Mutating a nanobody against a Vibrio MarR family regulator

The target is a MarR family winged helix-turn-helix transcriptional regulator from Vibrio, possibly a single domain of it: MNARQLRHYSRQAVRFLGMLDKQCGDVALTPVQAHALGEIQLQPSTINQLAQQLNVDKSNASRTVTGLIKLGLVESIENPKDKRSQLVAITEQGQQALSQLDQQQNHFFEQLLTQLDDSEQEQLKLGL

The starting binder is a nanobody, numbered sequentially along its chain: EVQLVESGGGLVQAGGSLRLSCVASGITKKSLYLAWYRQPPGNERDWVATIYLTYLMYADSVKGRFTVSRDNAKNTLYLQMNSLEPEDTATYYCWDRSRKIWGQGTLVTVSS

This is the structural model for those sequences.
């Protein structure tokens, strides 16, 4: 794969991800909400940890979490290591919403891969 | 009425292993948040591990040595304890957060 091809496929991926329905199931998520939901699914997080993971300030992280709580996709739980702090954790509904978003993205990348022959797919895997 | 019953405790030499079980009895809904706590002799109850939805969380003192898991078909929570140390000596309790109930506890003694 040459530099022109890499740039071409990168542009297609950006357009597709930007054109993706931002809805996870029956709800619309902003890009930052979807990113936050993915980070929270990996591990329960404090607001400070999430701000660092998202590269936003604490106020932005807090507003993002508040929005996700209103949608029923995350909840606050007591931090078992420190009872005075709270962790943001994914709910069952949040897990389902994230799974649906992941399926939409995987479908796009599967369609993108059909444009590559077996040699090109193998070269892509090795470069990753 | 839901009750939690721990089992599998006992005396083990340092470096050994034990597997604790916590069986929920009675009519139960699926519990999403289940945890292990332990109370060393003469001390307060300390958090050990939690299974919540897909999360597995561990206290720093047991990370890498203990594994929490569950079998929903048997309504059973497990704690696999490897590389046991004398400091792991405690009564171990399971906790169901949704129902706010504790088990009766099972004693683990780790000898030098």
């Amino acid at each position: 794969m040459n530099a022109r091809q890499l740039r071409h496929y990168s542009r297609q991926a950006v357009r597709f991800l930007g054109m993706l329905d931002k809805q996870c199931g029956d709800v619309a998520l902003t890009p930052v909400q979807a990113h936050a939901l993915g980070e929270i699914q990996l591990q329960p997080s404090t607001i400070n940890q999430l701000a660092q993971q998202l590269n936003v300030d604490k106020s932005n992280a807090s507003r993002t979490v508040t929005g996700l709580i209103k949608l029923g996709l995350v909840e606050s739980i007591e931090n078992p290591k420190d009872k005075r702090s709270q962790l943001v954790a994914i709910t069952e509904q949040g897990q389902q919403a994230l799974s649906q978003l992941d399926q939409q993205q995987n479908h796009f990348f599967e369609q993108l891969l059909t444009q590559l022959d077996d040699s090109e797919q193998e070269q892509l895997k090795l470069g990753l | 009425e839901v009750q939690l019953v721990e089992s599998g405790g006992g005396l083990v030499q340092a470096g050994g292993s034990l597997r604790l079980s916590c069986v929920a009895s009675g009519i139960t809904k699926k519990s999403l948040y289940l945890a292990w706590y332990r109370q060393p002799p003469g001390n307060e109850r300390d958090w050990v591990a939690t299974i919540y939805l897909t999360y597995l969380m561990y206290a720093d003192s047991v990370k890498g040595r203990f594994t929490v898991s569950r079998d929903n078909a048997k309504n059973t929570l497990y704690l696999q304890m490897n590389s046991l140390e004398p400091e792991d000596t405690a009564t171990y309790y399971c906790w169901d957060r949704s129902r706010k109930i504790w088990g009766q506890g099972t004693l683990v003694t780790v000898s030098s």

All structures and outcomes here are model predictions, and experiments might show something different.

The first round makes L53I in CDR2 of the starting design, the initial template, and it ranks worse. Leucine lies against target I90, T91 and E92, whereas isoleucine keeps only T91. Branching closer to the backbone probably fits this spot less well.

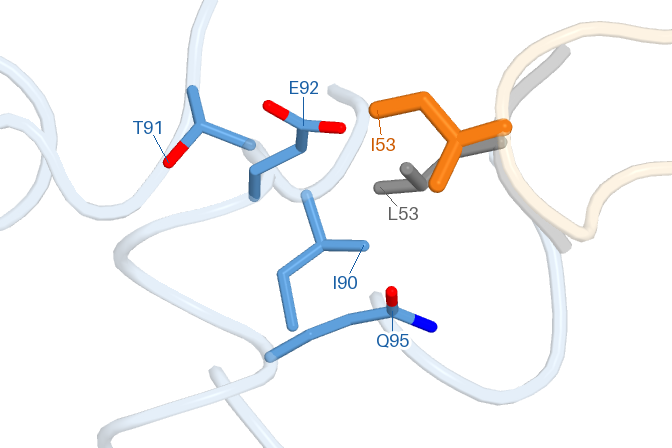
L53I beside target I90, T91, E92 and Q95, with the old side chain gray, the new one orange and target residues blue. Throughout, dashed lines are the polar contacts of just the one model drawn; the description keeps to bonds found in a majority of the models.

Round 2 tries L53H, which is predicted to weaken binding. Histidine touches target E92 but loses I90 and T91, suggesting that a flat, polar ring cannot reproduce leucine's packing.

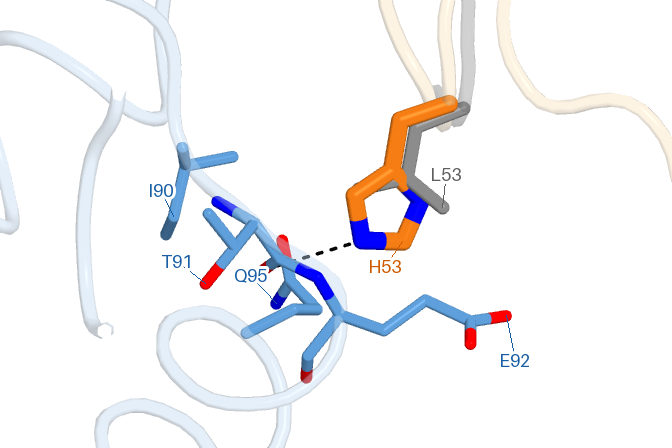
L53H with target I90, T91, E92 and Q95.

In round 3, the CDR2 mutation Y52F is predicted to be very damaging. The ring still rests on target strand residues I77 and A89, but the hydrogen bond to target E75 disappears. Since only a hydroxyl is removed, that polar group appears to supply something the ring alone cannot.

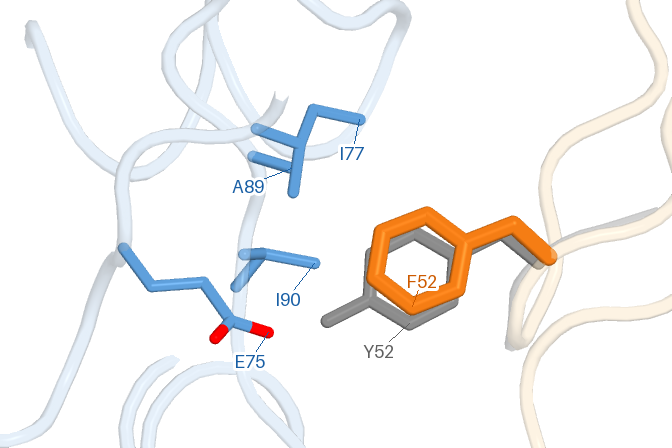
Y52F with target E75, I77, A89 and I90.

Y52F+T54Q, in round 4, ranks far worse. Binder T54 only grazes target Q95 in the template, and the variant cannot be placed reliably on the target. A longer polar side chain at 54 evidently does not make up for the missing hydroxyl.

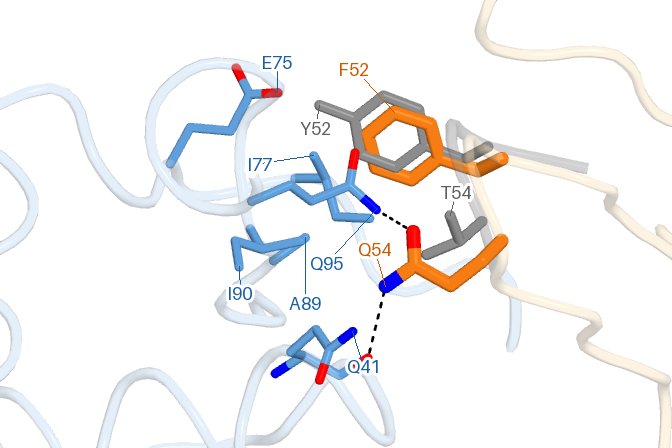
Y52F+T54Q with target Q41, E75, I77, A89, I90 and Q95.

Round 5 introduces Y52K and is predicted to weaken binding greatly. Lysine could in principle pair with target E75, yet no dependable binding arrangement emerges. A flexible, charged chain is probably a poor cover for the nonpolar target residues I77 and A89.

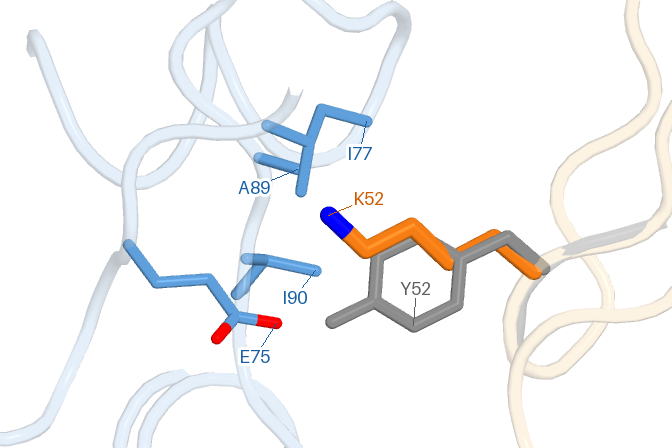
Y52K laid onto the template's pose, with target E75, I77, A89 and I90.

With Y52R, round 6 ranks far worse. Arginine offers a flat group that donates hydrogen bonds, but the binder's placement is again uncertain. Charge complementary to target E75 seems to be no substitute for tyrosine's ring and hydroxyl.

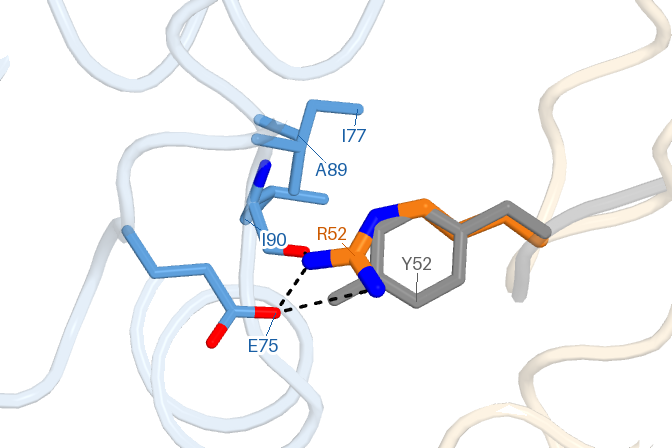
Y52R with target E75, I77, A89 and I90.

Round 7 makes Y55G+Y58L in CDR2, and the pair is predicted to be harmful. Binder Y55 hydrogen-bonds to the target backbone at I40 and I90 and nestles among Q41, Q43, P44, A89 and I90; glycine merely brushes target L42. The binder shifts, and its Y33 takes over from Y52 in bonding to target E75. Binder position 58 hardly meets target K81 either way, so losing Y55 is the likelier cause, though it is not isolated.

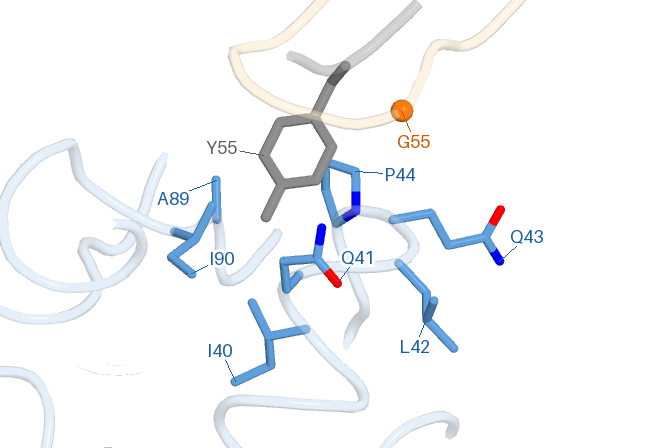
Y55G with target I40, Q41, L42, Q43, P44, A89 and I90.

Y55N, the mutation of round 8, ranks worse. Asparagine only skims target L42 and Q43, probably being too short to make tyrosine's backbone bonds. As the binder moves, its L32 and Y33 gain packing, but its Y52 loses target E75 and I77.

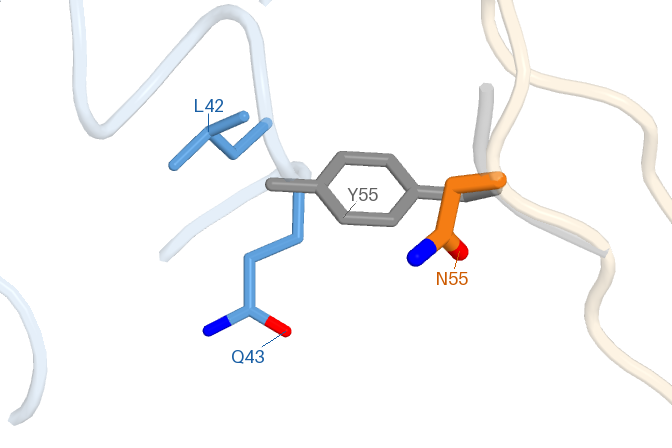
Y55N with target L42 and Q43, the old binder laid onto the new pose.

Round 9 combines Y52P+R97F and is predicted to be severely damaging. No trustworthy complex results. Proline removes the tyrosine that bonds to target E75 and may distort CDR2, while the CDR3 mutation replaces an arginine in faint contact with target S76 and I77. Their effects cannot be separated.

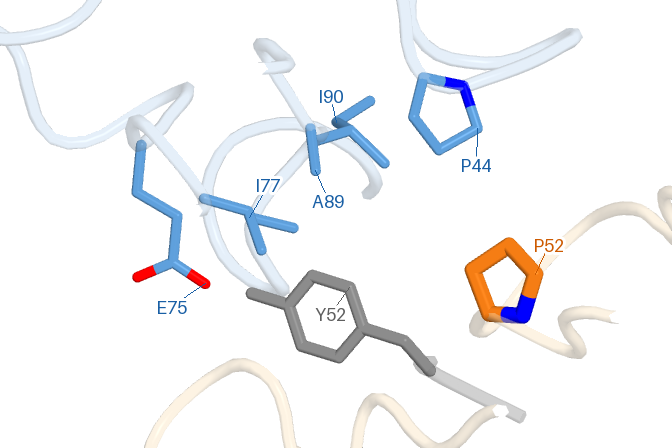
Y52P with target P44, E75, I77, A89 and I90.

In round 10, Y33I in CDR1 ranks far worse. The tyrosine only lightly touches target I77 and P80, and isoleucine makes no consistent contact. So small a change in contacts does not explain so large a loss.

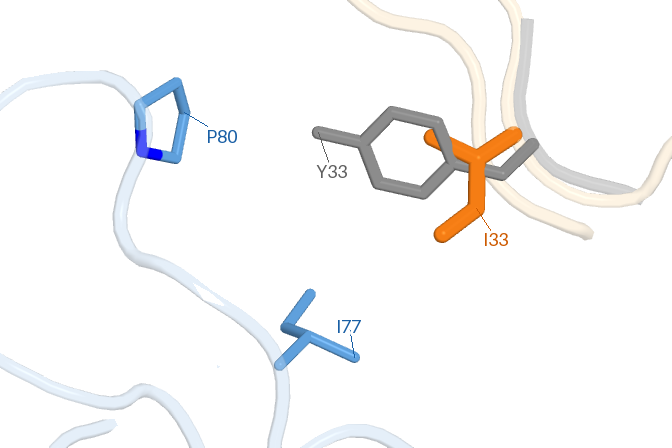
Y33I with target I77 and P80.

Round 11 brings Y55S+R97T, which is predicted to weaken binding. Serine bonds to the backbone of target L42, and threonine meets target I77. The binder repositions, its Y52 leaving target E75 and I77 for the backbone of I40. These gains apparently fall short of replacing the broad contacts of Y55, although either mutation could contribute.

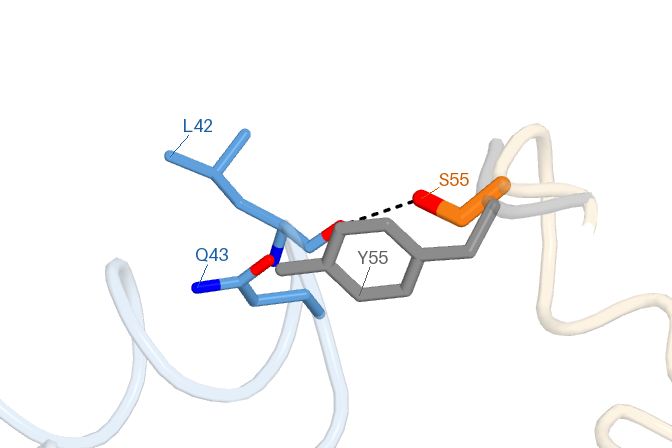
Y55S with target L42 and Q43, the old binder laid onto the new pose.

L53E, in round 12, is predicted to be very harmful. The variant has no well-defined placement. Glutamate would put a negative charge where leucine packs against target I90, T91 and E92, so repulsion from E92 and the cost of burying a charge are plausible causes.

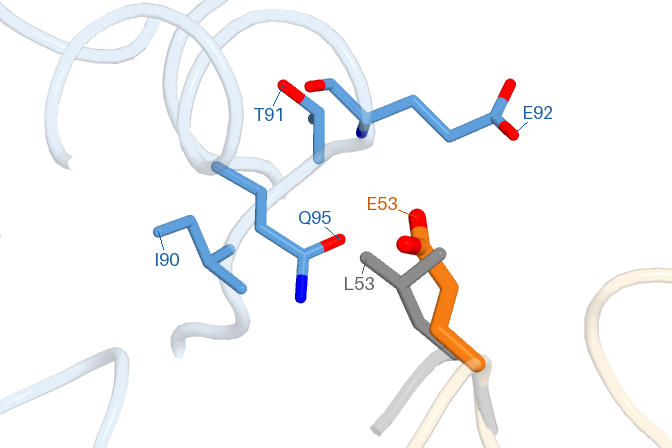
L53E laid onto the template's pose, with target I90, T91, E92 and Q95.

Round 13 makes K30R+M57T, which ranks better and becomes the template. Both binder positions actually lose contact: 30, in CDR1, gives up a slight touch on target E92, and 57, in CDR2, trades packing against target P44 for a glancing contact with K81. The binder shifts, however, so that its K29 forms a salt bridge with target E92 and its L32 reaches target I90, while its Y52 leaves target E75 and I77 and its L53 leaves I90. The benefit probably comes from this new seating, and neither mutation can be credited alone.

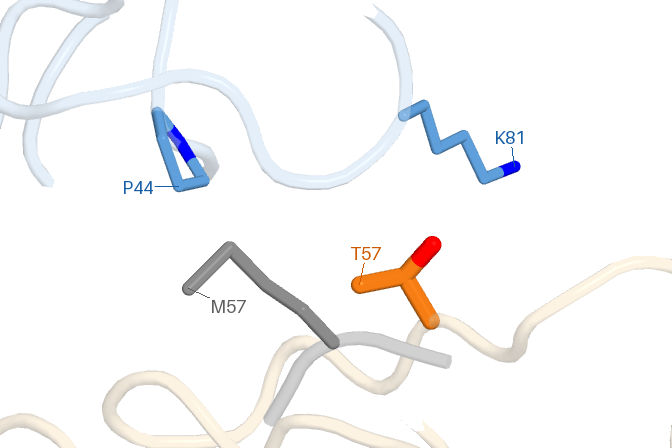
M57T with target P44 and K81.

On the new template, round 14 tests Y55F+Y58Q and is predicted to weaken binding sharply. Beforehand, binder Y55 rests on target loop residues Q43 and P44, and binder Y58 just reaches target K81; afterwards, no reliable complex is found. Y55 makes no hydrogen bond to the target in this template, so the contacts leave the loss unexplained.

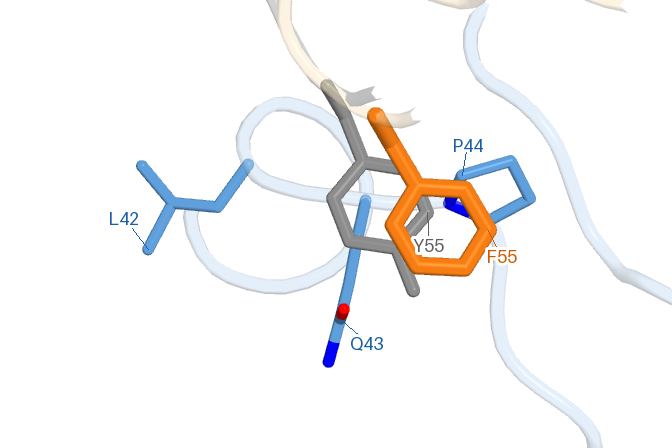
Y55F with target L42, Q43 and P44.

In round 15, L32I in CDR1 is predicted to be advantageous and is carried forward. Isoleucine keeps leucine's contacts with target I90, T91 and E92 and adds Q95. Its shape seems better matched to this stretch, where a target strand leads into a helix.

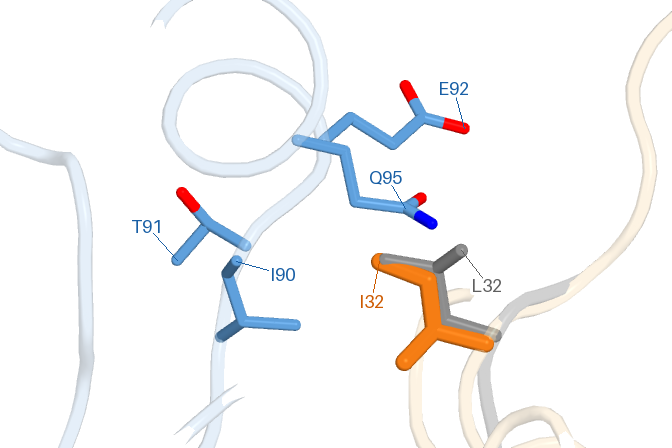
L32I with target I90, T91, E92 and Q95.

Y52W+R97Y, in round 16, ranks far worse. In the template, binder Y52 now holds the site first occupied by Y55, bonding to the target backbone at I40 and I90 amid Q43, P44 and A89. Binder R97 forms a salt bridge with target E75 and lies against I77. The variant cannot be placed with confidence. Tryptophan may be too bulky and lacks the hydroxyl, but the mutation at 97 also removes a charge, so the cause is not isolated.

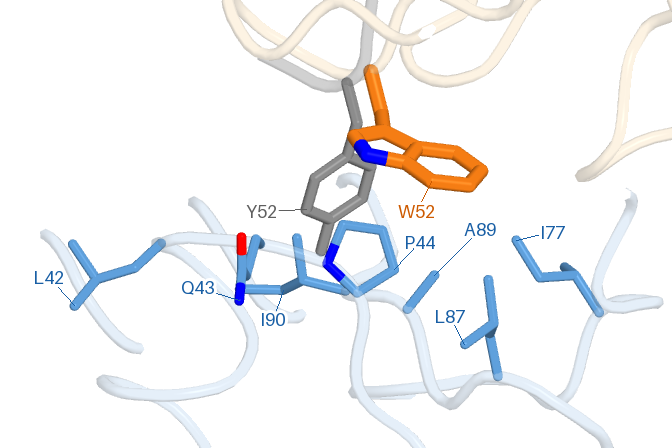
Y52W with target L42, Q43, P44, I77, L87, A89 and I90.

Round 17 applies L53I+R97Q, which is predicted to be helpful and gives the next template. Isoleucine retains leucine's contact with target Q41, and glutamine stays on target I77 while surrendering the salt bridge to E75. Binder K100 now pairs with target E75, and binder R99 with target E92, which may account for the gain. L53I ranks worse in round 1, but here it faces different neighbours and comes with a second mutation, so its own effect is unknown.

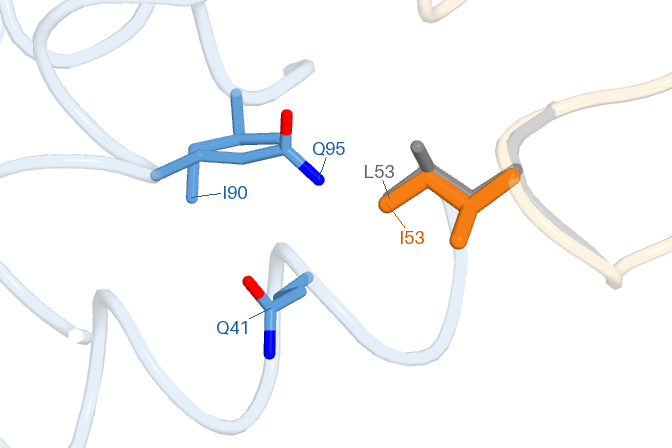
L53I with target Q41, I90 and Q95.

Round 18 tries Y52T+Q97Y and is predicted to be highly damaging. Threonine bonds to the backbone of target L42 and touches Q43, losing tyrosine's bonds to I40 and I90, while binder position 97 remains on target I77. The binder slides: its Y33 leaves target I77 for the vacated site, and its I32 loses target T91 and E92. Threonine is probably too small to anchor the earlier arrangement, though Q97Y may contribute.

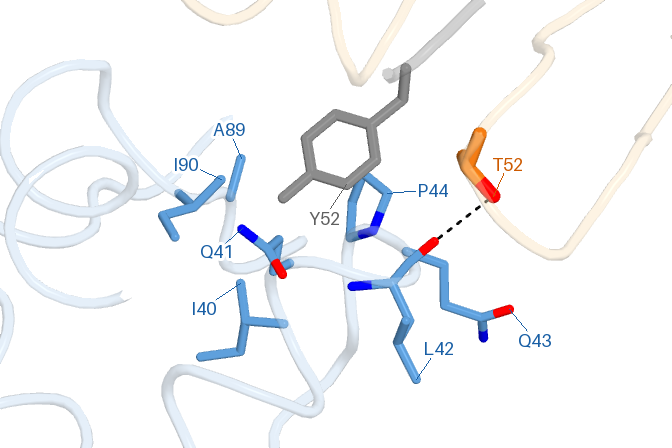
Y52T with target I40, Q41, L42, Q43, P44, A89 and I90.

The best design is the template from round 17, which carries K30R+L32I+L53I+M57T+R97Q, ranks far better than the start and has a confidently predicted interface: EVQLVESGGGLVQAGGSLRLSCVASGITKRSIYLAWYRQPPGNERDWVATIYITYLTYADSVKGRFTVSRDNAKNTLYLQMNSLEPEDTATYYCWDQSRKIWGQGTLVTVSS

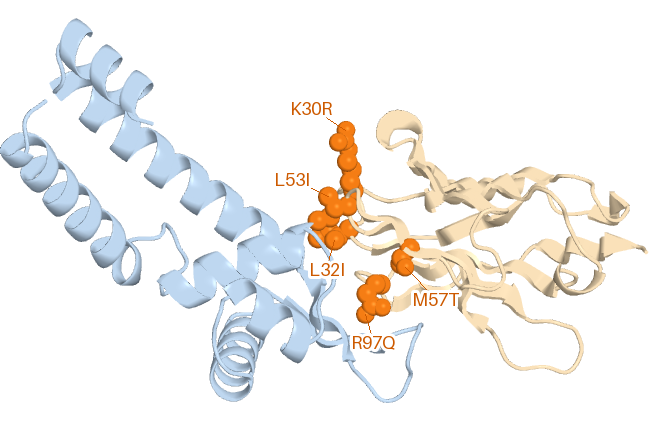
The final complex, with the target pale blue, the binder pale orange and side chains that differ from the start as orange spheres.

The predictions favor a tyrosine that hydrogen-bonds to the target backbone at I40 and I90 while its ring packs among Q41, Q43, P44 and A89. Binder Y55 fills this role at the start and Y52 at the end. Around that anchor, they favor branched nonpolar side chains, with binder I32 on target I90, T91, E92 and Q95 and binder I53 on target Q41. Aromatic rings cover the neighbouring surfaces: binder Y33 on target I77, Y55 on target Q43 and P44, and framework W47 on target P80 and K81.

The favored design also uses neutral polar residues, with binder T57 bonding to target K81 and binder Q97 lying against target I77, and positive CDR3 residues, R99 and K100, facing target E92 and E75. The predictions argue against replacing binder Y52, even with another aromatic residue, shrinking Y55 or exchanging Y33 for isoleucine. At least in the starting arrangement, they also disfavor histidine and especially glutamate at binder position 53.